User: What chemical problem does this site pose for a binder?

Advisor: The target, a VapC family toxin from a type II toxin-antitoxin system of the DPANN group, presents a largely helical surface where nonpolar side chains lie among acidic and basic ones. A binder has to cover the greasy parts while accommodating polar groups that would otherwise face water. All structures and binding effects here are predictions from modeling, not measurements.

User: The target sequence is: MPILLDASFILAVDNERDIHHNKTPNAWIKIANGEYGQYFISDYIFDEISGVSLRKIGKEKTLNLCQRIIHDVPIINIDQHMFDEAWKIFTKTKLNLSFTDCTNIVLLKLINSKNIATFDKAFKEIKEINVIC

The starting nanobody, our first parent sequence, is: QVQLVESGGGLVQPGGSLRLSCAASGFTLSDHYMSWVRQAPGEGFEWVSSITKDGRTLDGDSAKGRFTTSRDDAKNTLYLQMSNLQPEDTGVYYCATDLFRIPSLKTSSWGQGTQVTVSS

Here is the predicted structure of the unmutated complex.
Amino acid sequence: MPILLDASFILAVDNERDIHHNKTPNAWIKIANGEYGQYFISDYIFDEISGVSLRKIGKEKTLNLCQRIIHDVPIINIDQHMFDEAWKIFTKTKLNLSFTDCTNIVLLKLINSKNIATFDKAFKEIKEINVIC
Amino acid sequence: QVQLVESGGGLVQPGGSLRLSCAASGFTLSDHYMSWVRQAPGEGFEWVSSITKDGRTLDGDSAKGRFTTSRDDAKNTLYLQMSNLQPEDTGVYYCATDLFRIPSLKTSSWGQGTQVTVSS
Repeated sequence: MPILLDASFILAVDNERDIHHNKTPNAWIKIANGEYGQYFISDYIFDEISGVSLRKIGKEKTLNLCQRIIHDVPIINIDQHMFDEAWKIFTKTKLNLSFTDCTNIVLLKLINSKNIATFDKAFKEIKEINVIC
Repeated sequence: QVQLVESGGGLVQPGGSLRLSCAASGFTLSDHYMSWVRQAPGEGFEWVSSITKDGRTLDGDSAKGRFTTSRDDAKNTLYLQMSNLQPEDTGVYYCATDLFRIPSLKTSSWGQGTQVTVSS
């Protein structure tokens, strides 16, 4: 099964000063060696990565990170159908999920995968999602 | 050109100690985020510890309290001091460069590994 990489996971792997950095190495080594097949992100996740990184480490380092992602990581666009399904989840859930988190749930169902790399604790409360961290 | 050579492995009894070395040539260790990784027979890789470019160490759960990573810049050599070794520490120990750069391990260099065996 493929694996979706959330912004929190990617930022933690790539920045040795991130509060979660020490929790990422085992998961990242497995992911990068292909133990979960293809890893990917959505364009919403890319937006979050670029914005957070720009604020934390500045333009030059953010361009380096984003260019590496664009070159080697498949980016799946969130279309209107996925947006509408994510909105339904967002309005009904009692969990503390962002709208982007809801798009992650929709995308995982669409590609028939359960695997997400994230530090968002709300995902651990969702049945049939395998949180890798 | 670029080369990492691990040494210092061997057979030890439970509770024993070993010091692993990783000698680098063709590049300067302190320009890189350096890591120790191990692999038990039939299992995937497990991160043991790392040292940053500025010399801060980061330890995985398996290393906390028992293993110490250090670097001698003059000798261009990375060390792993292991103490209180147990059978579950058995495996091949590798040193590697820059493991934690998204999105891939394509730029990482790895040694060929040194075998550590903990057995009565």

Numbering runs sequentially along each chain, without an antibody scheme. What does I102F do, in the nanobody's CDR3?

Advisor: This edit is predicted to be helpful. Ile102 lies against the target's Ile10, Val13, Asp14 and Trp28, and its backbone hydrogen-bonds to Asp14 and Arg68. Phenylalanine preserves all that and also reaches Leu5, Ile69 and Val73, while the binder's Pro103 gains contact with Trp28. The larger ring probably fills this nonpolar pocket more completely. I102F joins the parent sequence.

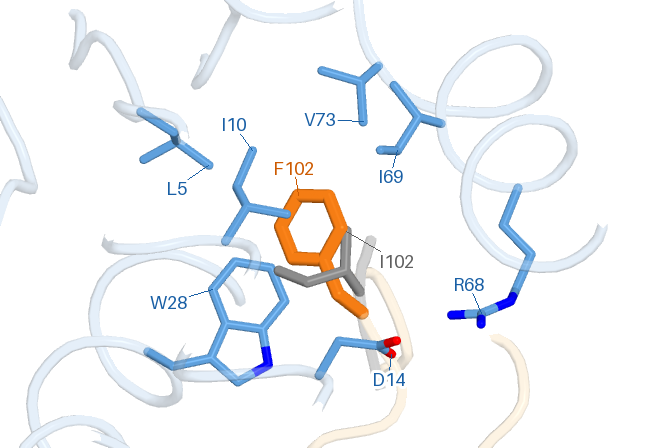
I102F, with the old side chain gray, the new one orange, and target residues including Leu5, Trp28, Ile69 and Val73 blue. Here and below, any dashes link polar atoms that lie close in one sampled model; the description keeps to bonds found in a majority of the models.

User: What about Y33Q in CDR1, K53R in CDR2 and P103I in CDR3 together?

Advisor: The combination is predicted to be harmful. Gln33 retains the tyrosine's hydrogen bond to the target's His21 but loses the ring's packing against Glu16 and His21. Ile103 keeps Arg68 but gives up proline's contacts with Trp28, Asp72 and Val73. Arg53 forms a salt bridge with Glu16, which lysine only grazes. Lost packing may outweigh that gain, though no edit is isolated. The parent sequence stays.

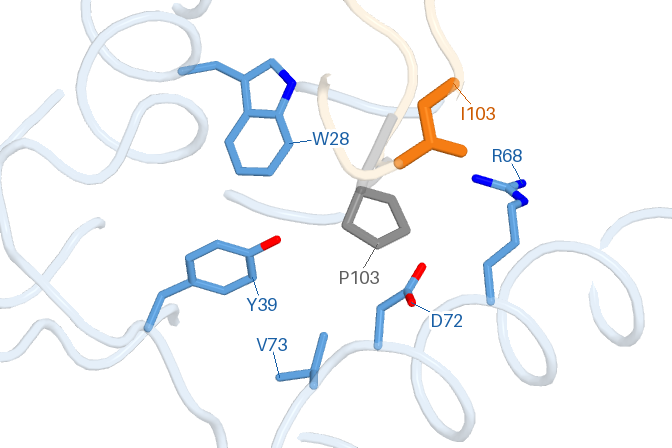
P103I near the target's Trp28, Arg68, Asp72 and Val73.

User: And D54N in CDR2, with L99F and P103Y in CDR3?

Advisor: This mutant is predicted to be very harmful and is set aside. In the parent sequence, Asp54 forms a salt bridge with the target's Arg17, Leu99 makes a backbone hydrogen bond to Trp28, and Pro103 rests against Trp28, Arg68, Asp72 and Val73. Lost charge or crowding by the new rings could matter, but the mutant cannot be placed reliably enough to tell.

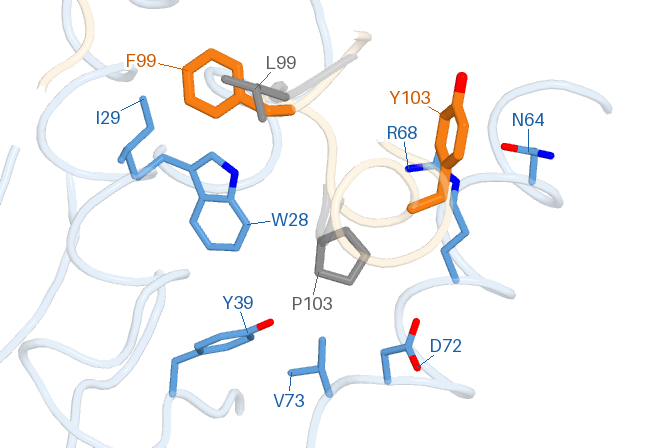
P103Y and L99F, overlaid on the parent sequence's pose, near the target's Trp28, Ile29, Arg68 and Asp72.

User: How does R101K alone fare in CDR3?

Advisor: It is predicted to be harmless, with no real gain, and is not adopted. Lysine loses arginine's hydrogen bond to the target's Asn64 but still lies against Arg68, one positive charge beside another. That hydrogen bond apparently contributes little.

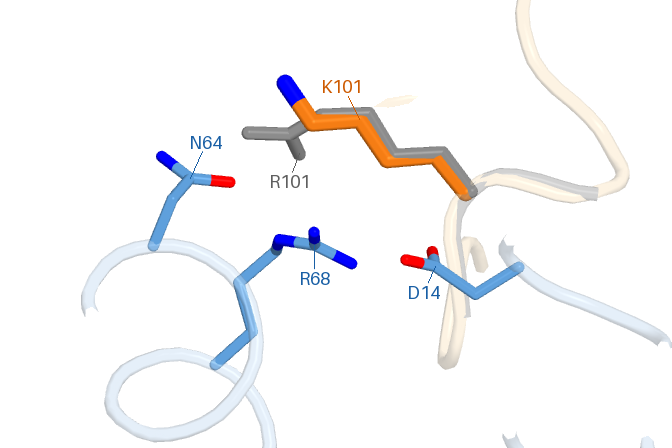
R101K beside the target's Asp14, Asn64 and Arg68.

User: What happens with K53S in CDR2 and T107D in CDR3?

Advisor: Together they are predicted to be helpful, and both enter the parent sequence. Serine, like lysine, only brushes the target's Glu16. Thr107 has no lasting contact, and Asp107 brings a negative charge near the target's Asp72, which would normally be unfavorable. These contacts do not explain the gain.

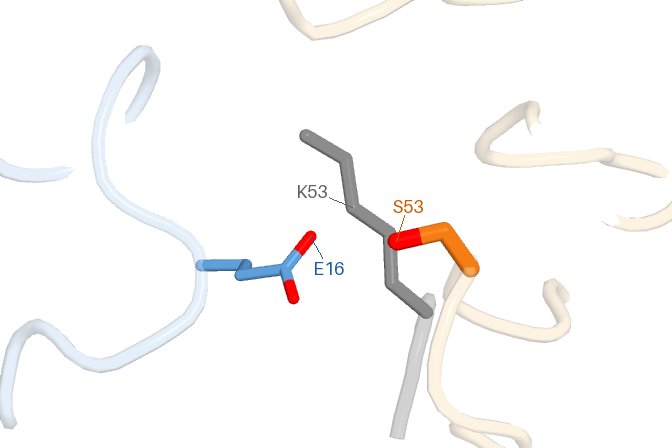
K53S near the target's Glu16.

User: Suppose we combine D54F, R101K and K106R.

Advisor: The net effect is predicted to be neutral, so the parent sequence is unchanged. Asp54 pairs with the target's Arg17 but also sits near the like-charged Glu16, whereas phenylalanine lies against both. The binder's Ser53 gains hydrogen bonds to Glu16, while its Thr52 and Arg56 lose their contacts there, so gains and losses may cancel. Lys101 stays beside Arg68, and neither lysine nor arginine at CDR3 position 106 engages the target steadily.

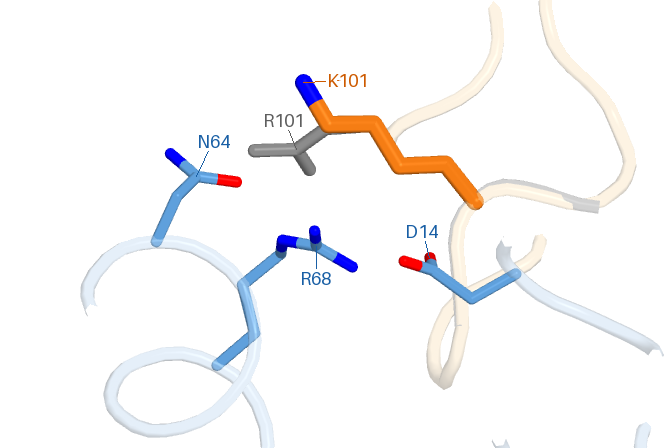
R101K with the target's Asp14, Asn64 and Arg68.

User: And D54F and R101K with S104G, in CDR3?

Advisor: This set is predicted to be helpful, and all three edits are carried forward. Phe54 again covers the target's Glu16 and Arg17, Ser53 hydrogen-bonds to Glu16, and Lys101 remains by Arg68. Gly104 drops serine's faint contact with Trp28, and the backbone hydrogen bond to Trp28 passes from the binder's Leu99 to Pro103. Glycine's flexibility may let the loop settle better, but this mutant also lacks the previous one's K106R, so the credit is uncertain.

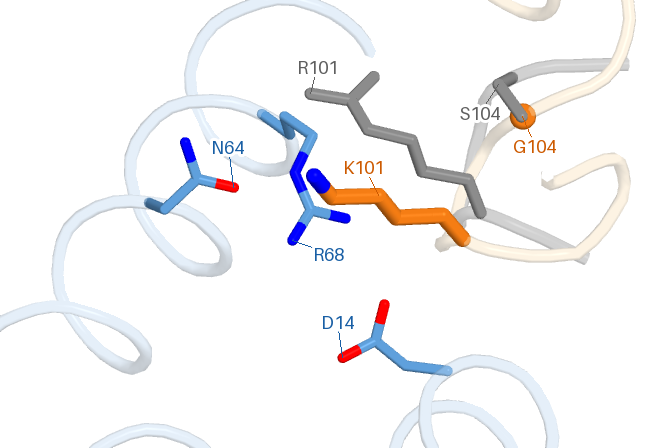
R101K and S104G, with the target's Asp14, Asn64 and Arg68.

User: What comes of S53K, F102I and D107L?

Advisor: The prediction is that they are very harmful, so none is kept. They remove the serine that hydrogen-bonds to the target's Glu16, the ring in the nonpolar pocket, and the charge near Asp72. With no dependable binding arrangement for the mutant, the damage cannot be apportioned.

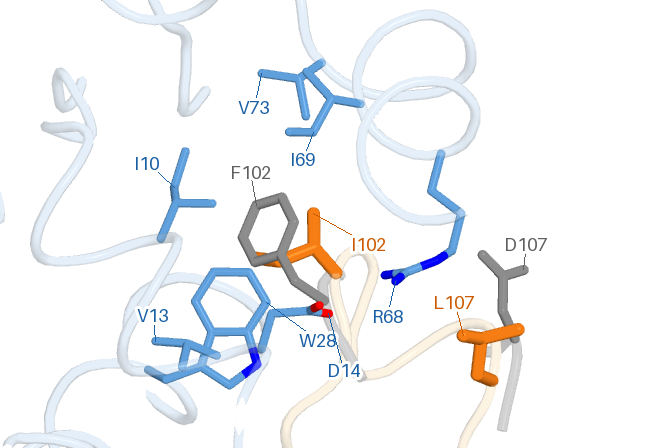
F102I and D107L, with target residues including Ile10, Val13, Trp28 and Ile69.

User: How about two tyrosines, L58Y in CDR2 and F100Y in CDR3?

Advisor: The pair is predicted to be very harmful and is dropped. Tyr58 keeps leucine's contact with the target's Asn22, adds His21, and hydrogen-bonds to the Glu16 backbone, while the binder's Ser53 loses its backbone hydrogen bond to Glu16. Phe100 rests against Pro25 and Trp28, but Tyr100 only skims Val13, Asp14 and His21. Its hydroxyl may fit poorly on that nonpolar patch, though L58Y could share the blame.

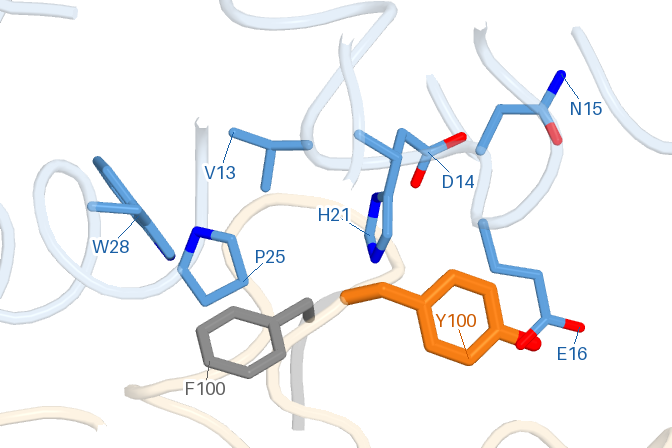
F100Y among the target's Val13, Asp14, His21, Pro25 and Trp28.

User: What does F102I do by itself?

Advisor: Restoring isoleucine is predicted to be very harmful. The backbone hydrogen bonds to the target's Asp14 and Arg68 survive, as does packing with Asp14 and Trp28, but Leu5, Ile10, Val13, Ile69 and Val73 are no longer engaged. This suggests that anchoring the backbone cannot replace filling the pocket. Phe102 stays.

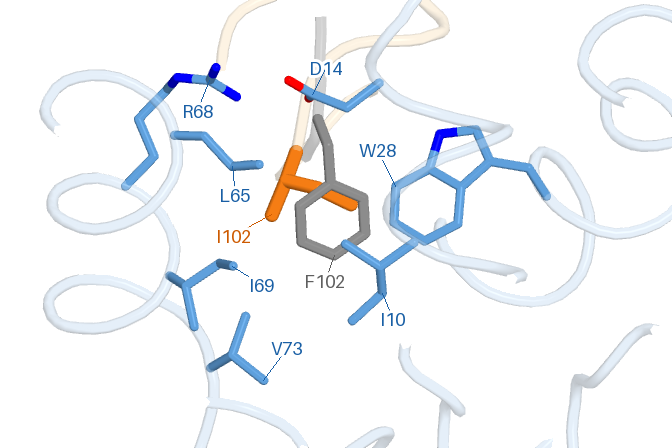
F102I near the target's Ile10, Asp14, Trp28, Ile69 and Val73.

User: And the small edit L58V?

Advisor: It is predicted to be harmful, so Leu58 remains. Both side chains touch the target's Asn22, so the contacts offer no clear explanation. Shorter, branched valine may simply fit less snugly.

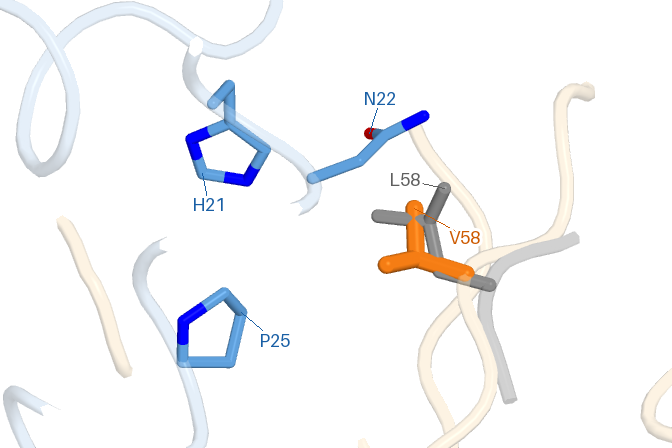
L58V beside the target's His21, Asn22 and Pro25.

User: What about F100D with L105Y, both in CDR3?

Advisor: These edits are predicted to be very harmful and are left out. Asp100 loses the ring's contacts with the target's Pro25 and Trp28 and puts a negative charge near Glu16. Leu105 lies against Trp28 and Ala32, whereas Tyr105 finds no stable partner. Both edits strip nonpolar contact from Trp28, a plausible cause, though their shares are unknown.

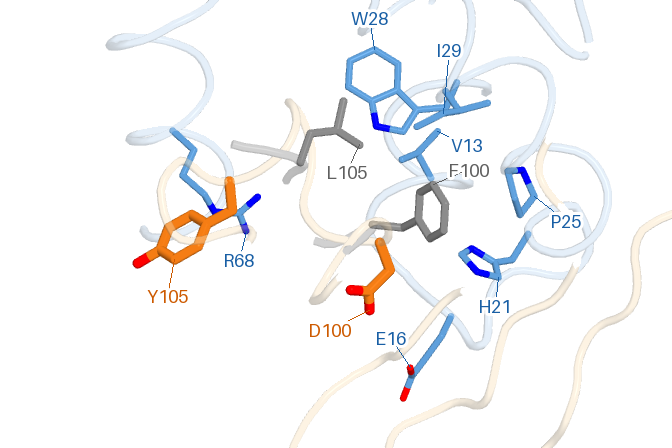
F100D and L105Y near the target's Glu16, Pro25, Trp28 and Ile29.

User: How does F100V fare?

Advisor: Valine here is predicted to be very harmful, and Phe100 is retained. Val100 touches the target's His21 instead of Pro25 and Trp28, and the binder's Pro103 loses its backbone hydrogen bond to Trp28. Being nonpolar is apparently not enough. Tyrosine, aspartate and valine all leave this patch, which suggests that it suits a large, flat ring without a polar group.

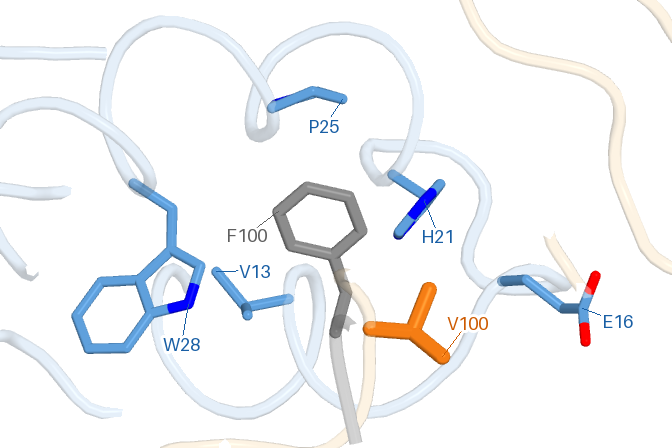
F100V beside the target's His21, Pro25 and Trp28.

User: What is the effect of F102Q?

Advisor: It is predicted to be very harmful, so the parent sequence stands. Glutamine makes only glancing contact with the target's Val13, Asp14, Trp28 and Arg68, losing both phenylalanine's extensive packing and the backbone hydrogen bonds. Its amide is probably costly to bury among nonpolar side chains.

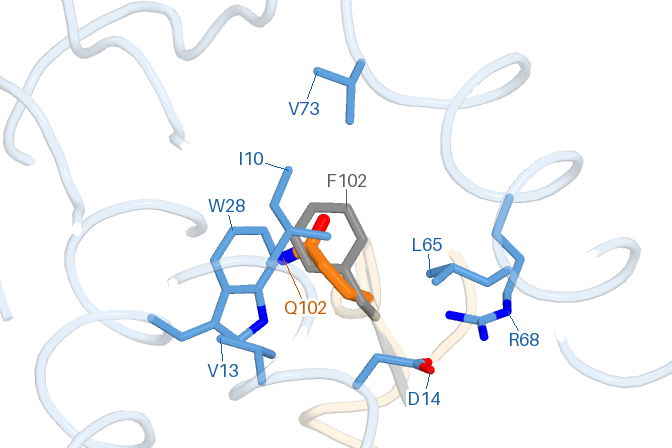
F102Q near the target's Ile10, Val13, Asp14, Trp28 and Arg68.

User: And T52I, F54W and L58F, all in CDR2?

Advisor: As a group they are predicted to be very harmful and are not taken up. In the parent sequence, Thr52 touches the target's Glu16, Phe54 covers Glu16 and Arg17, and Leu58 meets Asn22. Enlarging all three may crowd this polar surface, but the mutant's placement is too uncertain to show it.

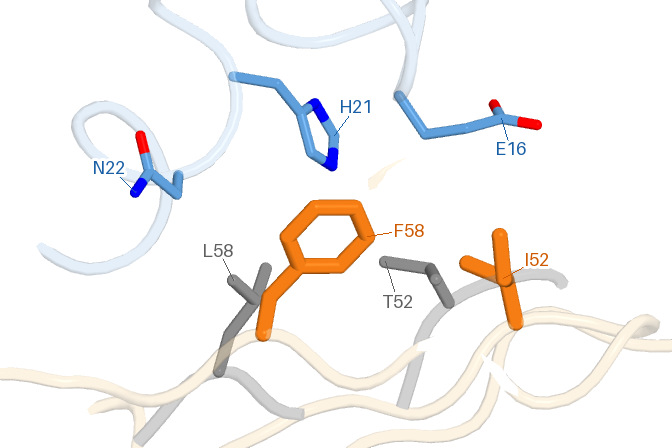
L58F and T52I near the target's Glu16, His21 and Asn22.

User: What does Y33F do in CDR1?

Advisor: Removing this hydroxyl is predicted to be very harmful, so Tyr33 stays. Phenylalanine still lies against the target's Glu16 and His21 but cannot hydrogen-bond to His21, which points to that bond as important. The earlier Gln33 mutant keeps the bond and suffers less, although it carries other edits and has a different parent sequence.

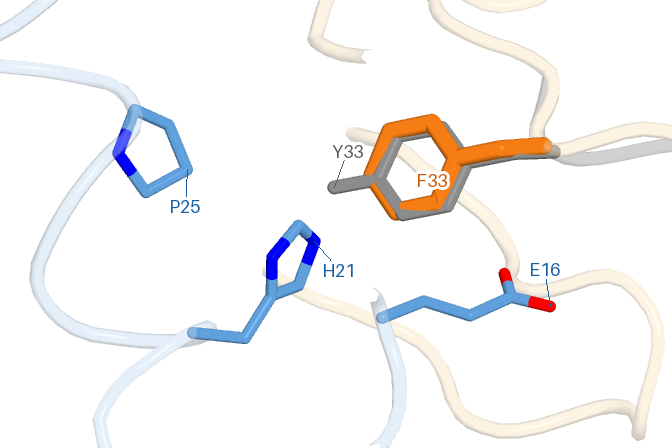
Y33F beside the target's Glu16, His21 and Pro25.

User: Which design comes out best, and what does this target want?

Advisor: The best carries K53S, D54F, R101K, I102F, S104G and T107D. It is predicted to be far better than the start, with a confidently modeled interface.

Its sequence is: QVQLVESGGGLVQPGGSLRLSCAASGFTLSDHYMSWVRQAPGEGFEWVSSITSFGRTLDGDSAKGRFTTSRDDAKNTLYLQMSNLQPEDTGVYYCATDLFKFPGLKDSSWGQGTQVTVSS

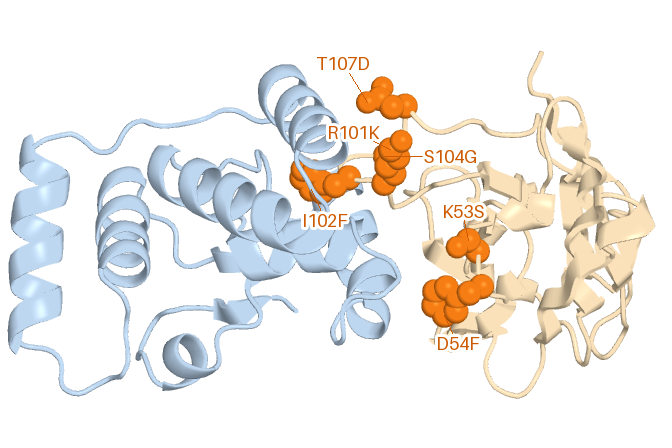
The final complex, with the target pale blue, the binder pale orange, and side chains that differ from the start as orange spheres.

The predictions favor nonpolar rings in CDR3: Phe102 in the pocket lined by the target's Leu5, Ile10, Val13, Trp28, Ile69 and Val73, and Phe100 against Pro25 and Trp28. They also favor Tyr33, whose hydroxyl bonds to the target's His21, and leucine over valine at binder position 58, by Asn22.

Evidence from combined edits is less certain, but supports keeping the binder's Pro103 and Leu105 by Trp28, Ser53 and Phe54 by Glu16, and Gly104 in the loop. Position 101 accepts lysine or arginine. The predictions argue against smaller or more polar side chains at 100 and 102, losing the hydrogen bond at 33, and enlarging several CDR2 residues at once.